The target is a tail assembly chaperone. Its site is a mostly helical surface of aromatic and aliphatic side chains, bordered by charged residues and loops.

Target sequence: MATTRTSKAAAQAEDAAEEAVDEVWLKLQTENHIPPIVIKAPGHDVLTLVEPTKDQIDAWRNAKDVEAGERALFGDQFDLVHEIFDNKPVHIWENFNVMYLKHMFGTTGDDDLKG

The starting design, a 71-residue minibinder: SEEELEALKELFAELAGIFKEIEDYLEEKIAEARAAGDKELAKELKETLVEVKISRVLTLRKVSRAAKAVQ

This is the structural model for those sequences.
Amino acid sequence: MATTRTSKAAAQAEDAAEEAVDEVWLKLQTENHIPPIVIKAPGHDVLTLVEPTKDQIDAWRNAKDVEAGERALFGDQFDLVHEIFDNKPVHIWENFNVMYLKHMFGTTGDDDLKG
Amino acid sequence: SEEELEALKELFAELAGIFKEIEDYLEEKIAEARAAGDKELAKELKETLVEVKISRVLTLRKVSRAAKAVQ
């Protein structure tokens, strides 16, 4: 009977550990969540840029040229980004790049008190 | 020329490596500040990191533009 109590306690400890691990994963997903950038430029599909994954950031940092880095960072939105911005004055492209980097890599998008 | 293009590609790689080292250093210092509970320092270091990333984009774009001009 002591073995049965020990086995039940072990099972309860495993369940509690599983719940604690689930809470850690949920906390990681929700804390400091960075919402997508959404841009509706006249005459174009909606541009949606989600937070890049660690792999995308690594590829961007290790890229051998600018295009390779942008393809890594923007993923399937790369062609739309250039469709929208390539025929605009260069300051619009620069403003977009600064906004993108501040949004994705800054402290928070909503609380950009330093910017 | 082909020689100028290869020199600019090497410059791109060298500058990208330097920015990567600076960014890695800042990431380490941000982690240390957070572990120490110094939220204000961590925030200031993060803002610096973002400015370094902006400088990286602008600097590497200049090199890429120069490389396209000699192709």

Every structure and outcome here is a prediction, with no measured affinity behind it.

In the starting model, binder helix 2 lays V50, K53, I54 and V57 across target W60, V98, L101, K102 and F105. Binder helix 1 sets F12 against target K64, D65 and V66, and pairs E23 and D24 with target R61. The binder starts with an R61 of its own, on helix 2. Each variant is made from the best design so far, called the parent, and compared with it.

F12W and its predicted consequence for complex formation: a large loss. Binder F12 rests against target K64, D65 and V66, whereas the tryptophan variant cannot be placed on the target with any confidence. The larger ring may be hard to accommodate in this parent, but there is no reliable structure to confirm that. The starting design stays.

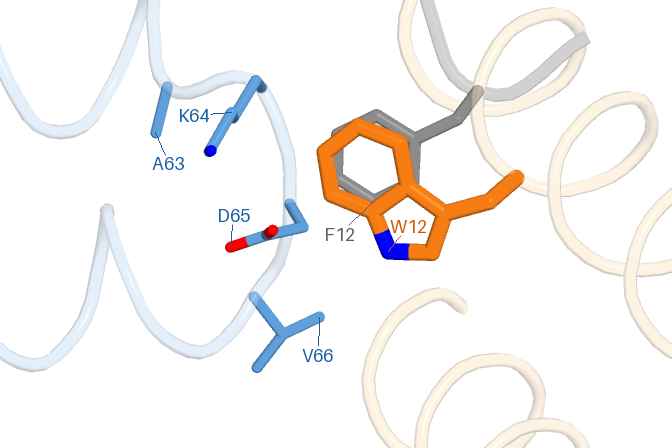
F12W beside target A63, K64, D65 and V66, with the old side chain in gray, the new one in orange and target residues in blue. Only one of the repeated predictions is pictured each time, with dashes for its possible hydrogen bonds; some don't hold up in repeat predictions, and the text doesn't count them.

In the modelled complex, E23D is a strongly affinity-reducing swap. Binder E23 forms a salt bridge from helix 1 to target R61, and with aspartate no dependable binding arrangement emerges. The charge is the same but the side chain is a methylene shorter, which suggests that reach matters here. E23 is kept.

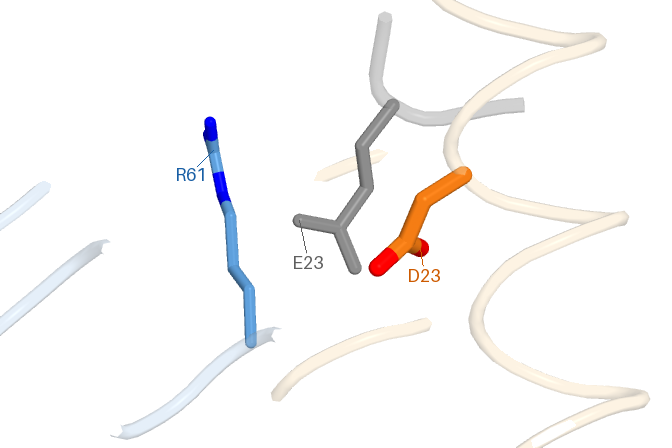
E23D beside target R61.

Quick pass on binder R61N: it seems to help predicted binding a great deal. The arginine lies against target W93, while the asparagine only grazes target V66, W93 and N97. Nearby, binder V57 gains contact with target W60, and binder L58 with target E94. Removing a long, charged side chain may let helix 2 settle more closely. This variant becomes the parent.

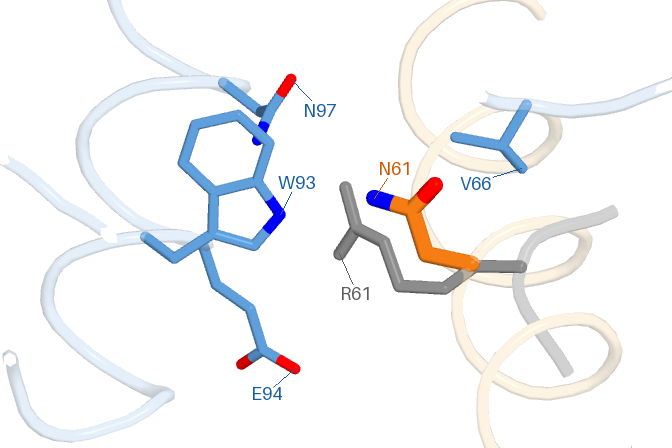
Binder R61N among target V66, W93, E94 and N97.

The binder bearing K43R+K53R+I54V is predicted to underperform the parent. Both arginines on helix 2 repeat the contacts of the lysines they replace. Binder V54 keeps target L101 but loses V98 and K102, and a new salt bridge from binder E51 to target K102 does not rescue the variant. Thinner packing at 54 is a plausible cause, though the swap is not isolated. The set is dropped.

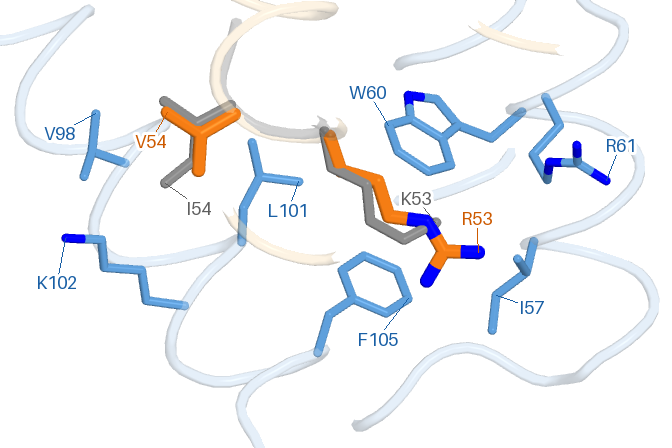
K53R and I54V with target W60, R61, V98, L101, K102 and F105.

I54E and its computed effect on complex formation: a large loss. Binder I54 sits among target V98, L101 and K102, and the glutamate variant finds no convincing position on the target. Burying a carboxylate beside valine and leucine probably costs more than the nearby lysine can repay. I54 stays.

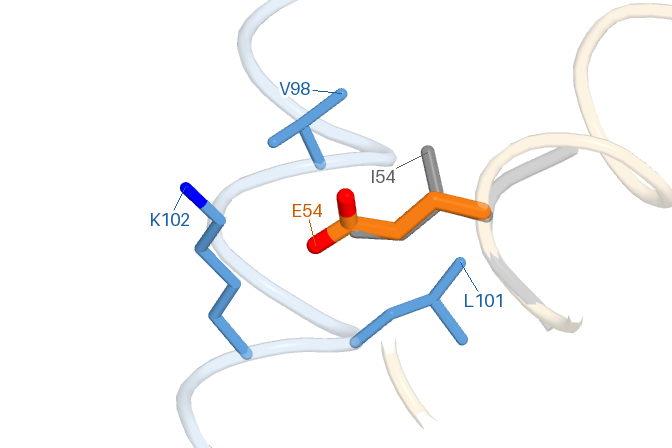
I54E, overlaid on the parent's pose, with target V98, L101 and K102.

For the binder in complex with the target, N61S is predicted to reduce affinity sharply. Binder N61 brushes target V66, W93 and N97, but serine holds no lasting contact. Binder K20 also loses its hydrogen bond to target N62, and binder V57 leaves target W60. Smaller is not simply better at 61: asparagine may offer about the right length and polarity to seat the helix. It is retained.

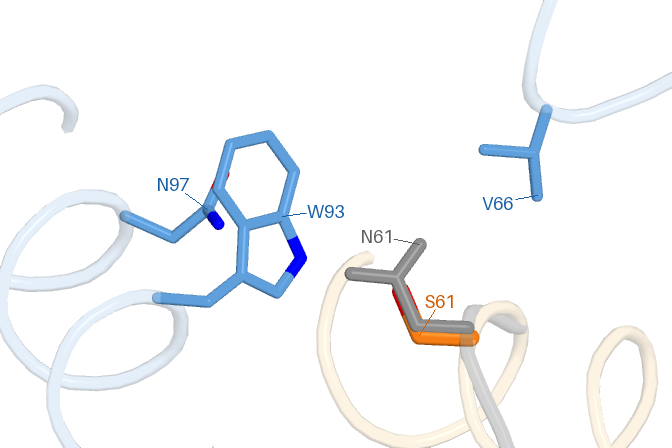
Binder N61S with target V66, W93 and N97.

A second pass on F12W, now with N61 in the binder: it seems to help predicted binding. Tryptophan meets the same target K64, D65 and V66 as phenylalanine, while binder K53 slips off target W60, so the contacts do not explain the gain. The parent differs from the earlier attempt only by R61N, so the effect at 12 depends on position 61. W12 is carried forward.

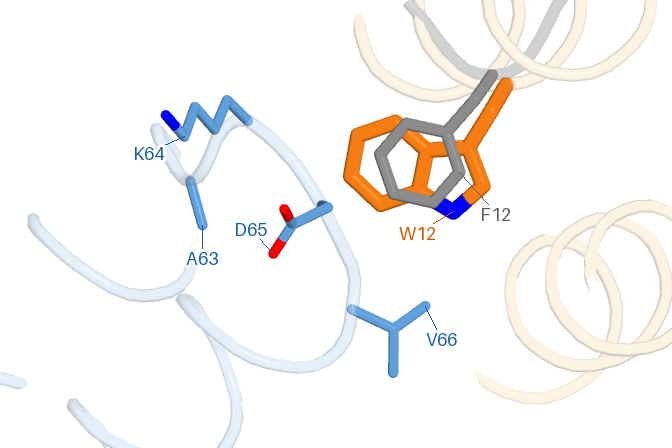
F12W with target A63, K64, D65 and V66.

The binder bearing L58A underperforms the parent in the prediction. Binder L58 leans on target E94, which alanine no longer reaches, and the salt bridge from binder R65 to that glutamate also disappears. The leucine may both supply packing and steady the neighbouring charge pair. L58 stays.

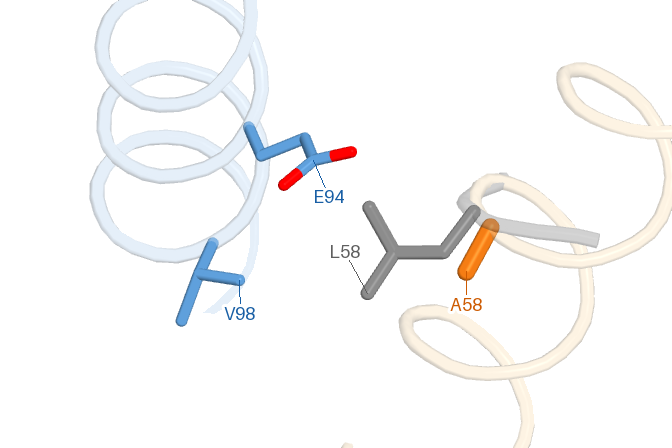
L58A with target E94 and V98.

K43Q+K46Y+V50Y and its expected consequence for binding: a large loss. Along the parent's helix 2, K43 has no persistent partner, K46 touches target T107, and V50 fits against target K102 and F105. The variant yields no trustworthy complex. The added rings may crowd this end of the site, but no single swap can be blamed, and none is kept.

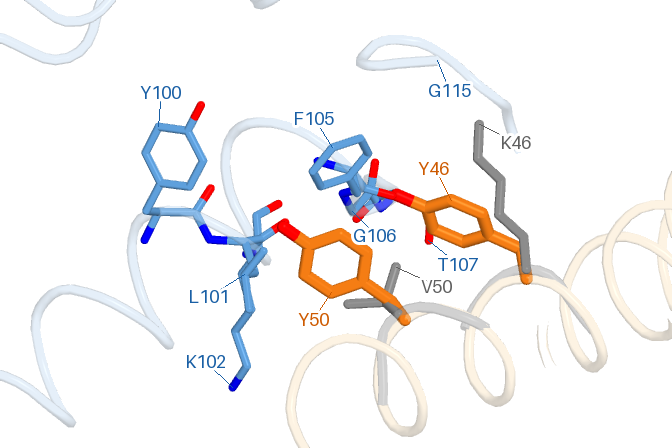
V50Y and K46Y, overlaid on the parent's pose, near target L101, K102, F105, G106 and T107.

In the modelled complex, E47D is essentially affinity-neutral. Binder E47 skims target T107, and the shorter aspartate forms a hydrogen bond to it. A bond at this loop probably competes with water and brings little net benefit. The parent is unchanged.

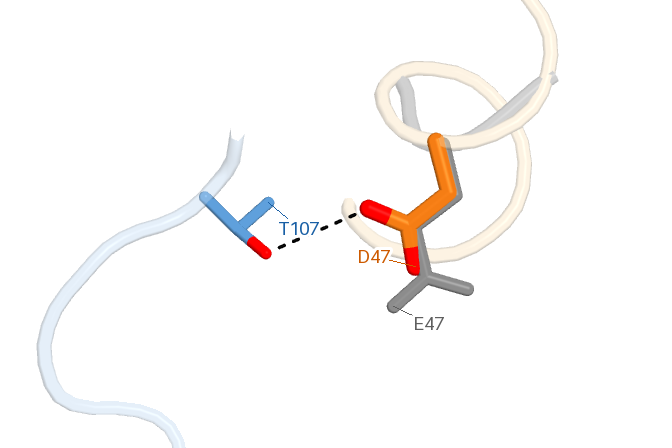
E47D beside target T107.

Quick pass on K46R: it seems binding-neutral in the prediction. Arginine rests on target T107 just as lysine does, consistent with one long, flexible, positive side chain standing in for another. The parent keeps K46.

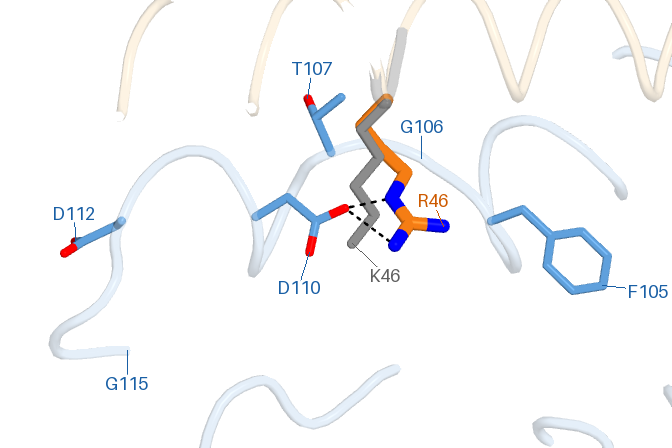
K46R near target F105, G106, T107, D110 and D112.

The binder bearing K46F is predicted to fall far below the parent. Where binder K46 meets target T107 in a defined complex, the phenylalanine variant has no reliable placement. Since arginine is tolerated, this position appears to suit a flexible, charged side chain better than a rigid hydrophobic ring. That also fits the earlier set containing K46Y. The swap is discarded.

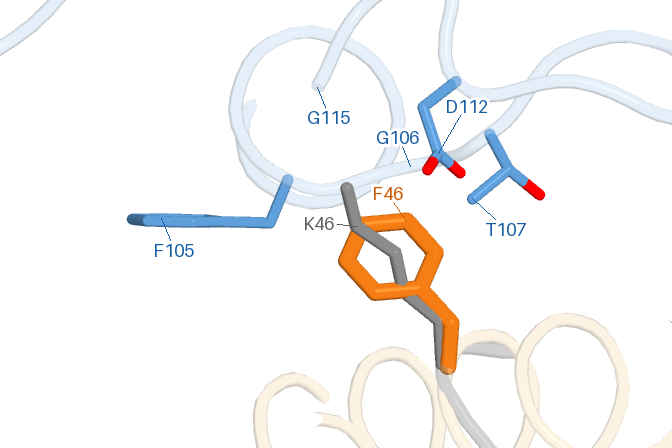
K46F, overlaid on the parent's pose, near target F105, G106, T107 and D112.

R56E and its predicted consequence for complex formation: a loss. Binder R56 donates a hydrogen bond from helix 2 to the backbone of target W60. Glutamate cannot act as that donor and finds no stable partner. Binder K20 also trades its backbone hydrogen bond with target R61 for simple packing. The missing bonds likely account for the decline, and R56 stays.

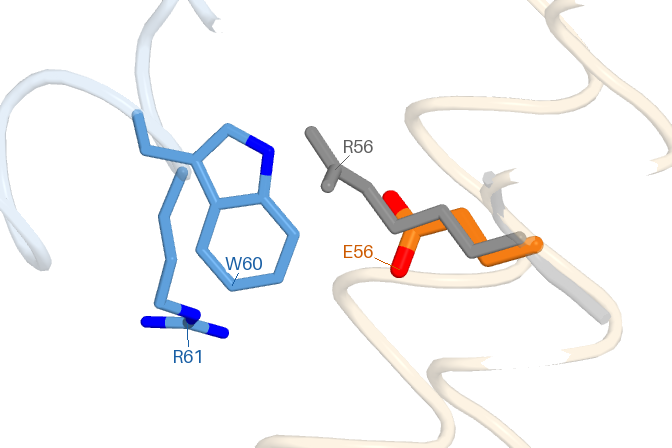
R56E with target W60 and R61.

For the binder on its target, D24Y is computed to be affinity-neutral. Binder D24 forms a salt bridge with target R61, whereas tyrosine lies against it and binder E27 takes up the charge pairing. Binder K53 regains target W60, while binder K20 shifts from a backbone hydrogen bond to packing with target R61. These exchanges seem to cancel, and the parent keeps D24.

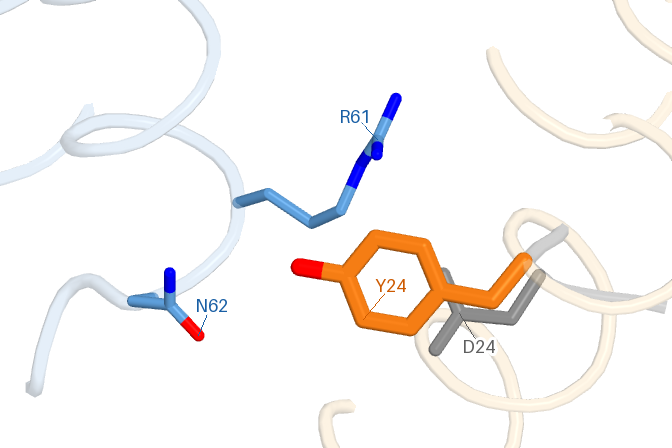
D24Y with target R61 and N62.

Quick pass on K43H+I54Y+N61F: it seems to hurt predicted binding badly. The parent's K43 has no regular contact, I54 nestles among target V98, L101 and K102, and N61 lightly meets target V66, W93 and N97. No credible bound arrangement remains after the swaps. Bulky rings at 54 and 61 could hold helix 2 off the surface, though their effects cannot be separated. The parent stands.

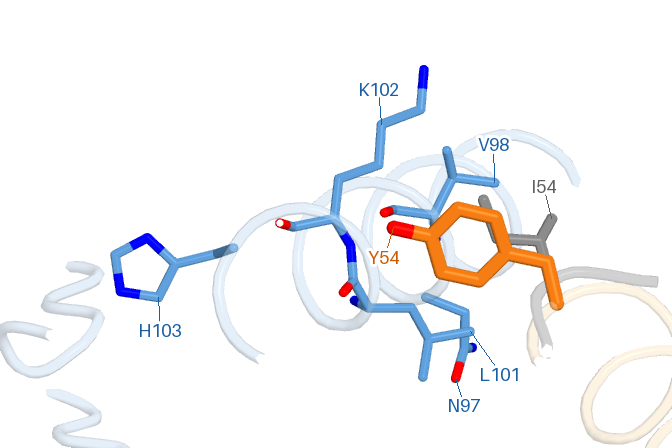
I54Y, overlaid on the parent's pose, with target N97, V98, L101 and K102.

The binder bearing E27L+K53Y+S55A is predicted to outperform the parent. Binder K53 touches target F105 but puts a positive charge near target R61. Tyrosine removes that charge and spreads across target W60, R61 and F105. Binder L27 just reaches target R61, where E27 has no firm contact, and position 55 engages the target in neither form. Hydrogen bonds from binder K20 to target N62 and from binder R56 to the target W60 backbone are lost, and both binder residues now lie near the like charge of target R61. Aromatic packing at 53 is a plausible contributor, but no variant isolates it. All three swaps enter the parent.

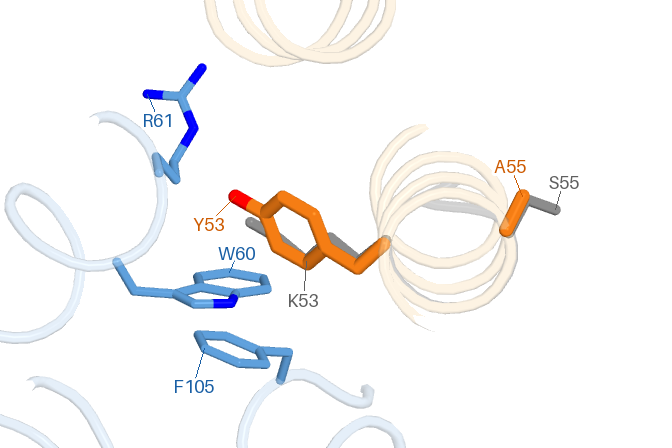
K53Y and S55A with target W60, R61 and F105.

R56Q and its modelled effect on complex formation: a loss. Binder R56 now lies against target W60, close to the positive target R61. Glutamine removes the like charge but makes only glancing contact with W60. Binder V57 also loses target W60. At target R61, binder Y53 loses its packing and binder K20 its backbone hydrogen bond, although binder E23 gains packing there. The long arginine seems to support this whole patch, and it is kept.

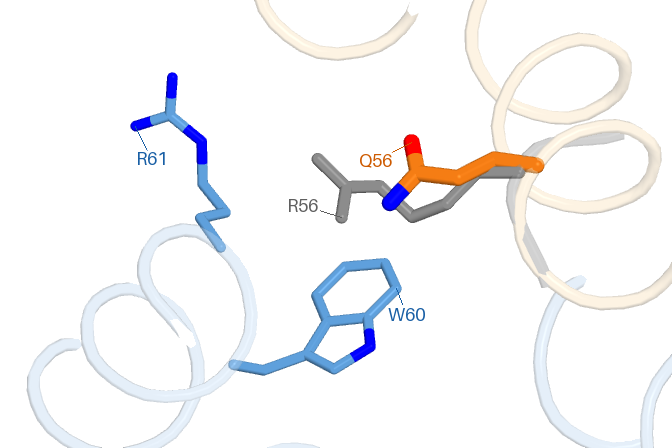
R56Q with target W60 and R61.

In the predicted complex, W12Y is an affinity-neutral swap. Tyrosine covers the same target K64, D65 and V66 and adds a hydrogen bond to the V66 backbone, while binder R56 gains packing against target R61. The new bond may offset the smaller ring. W12 remains.

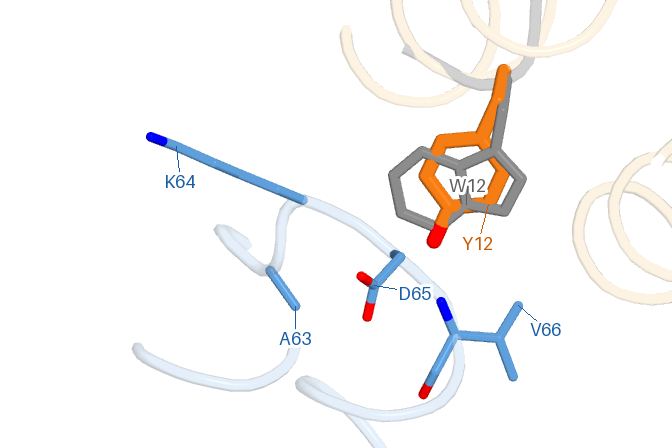
W12Y with target A63, K64, D65 and V66.

Quick pass on W12F+V50L+Y53L: predicted binding seems about unchanged. Binder F12 keeps the tryptophan's partners. Binder L50 adds target L101 to K102 and F105, while binder L53 holds target W60 and F105 but lets go of R61. Since phenylalanine trails tryptophan at 12 in the earlier N61 parent, gains and losses may be balancing here. The parent is retained.

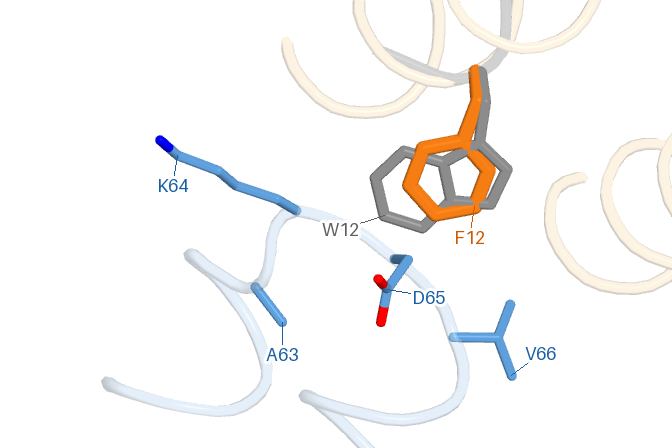
W12F with target A63, K64, D65 and V66.

The best design overall carries F12W+E27L+K53Y+S55A+R61N. It is predicted to bind far better than the start, with a confidently modelled interface.

Final sequence: SEEELEALKELWAELAGIFKEIEDYLLEKIAEARAAGDKELAKELKETLVEVYIARVLTLNKVSRAAKAVQ

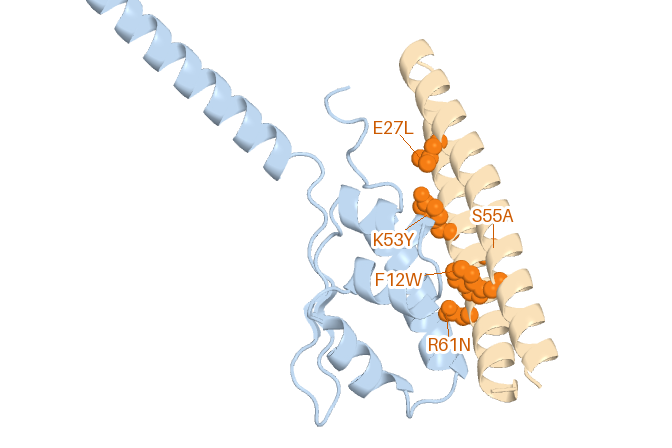
The whole final complex, with the target in pale blue, the binder in pale orange and side chains that differ from the start as orange spheres.

The predictions favor a binder whose helix 2 presents a well-fitted hydrophobic face: V50 on target K102 and F105, I54 among target V98, L101 and K102, V57 on target W60, N97 and L101, and L58 on target E94, which also pairs with binder R65. At binder 53, tyrosine or leucine can cover target W60 and F105, though each is seen only alongside other swaps. Arginine is preferred at binder 56, and asparagine at binder 61 does far better than arginine or serine despite its light contacts.

On helix 1, the predictions favor a glutamate at 23 that reaches target R61, while binder 24 tolerates tyrosine when binder E27 can take over its salt bridge. Binder 12 suits an aromatic ring against target K64, D65 and V66, with tryptophan and tyrosine comparable once N61 is in place. The binder changes to avoid are shortening 23 or 58, putting an acid at 54 or 56, and placing phenylalanine at 46. Combined swaps also cast doubt on valine at 54 and on large rings at 50, 54 and 61.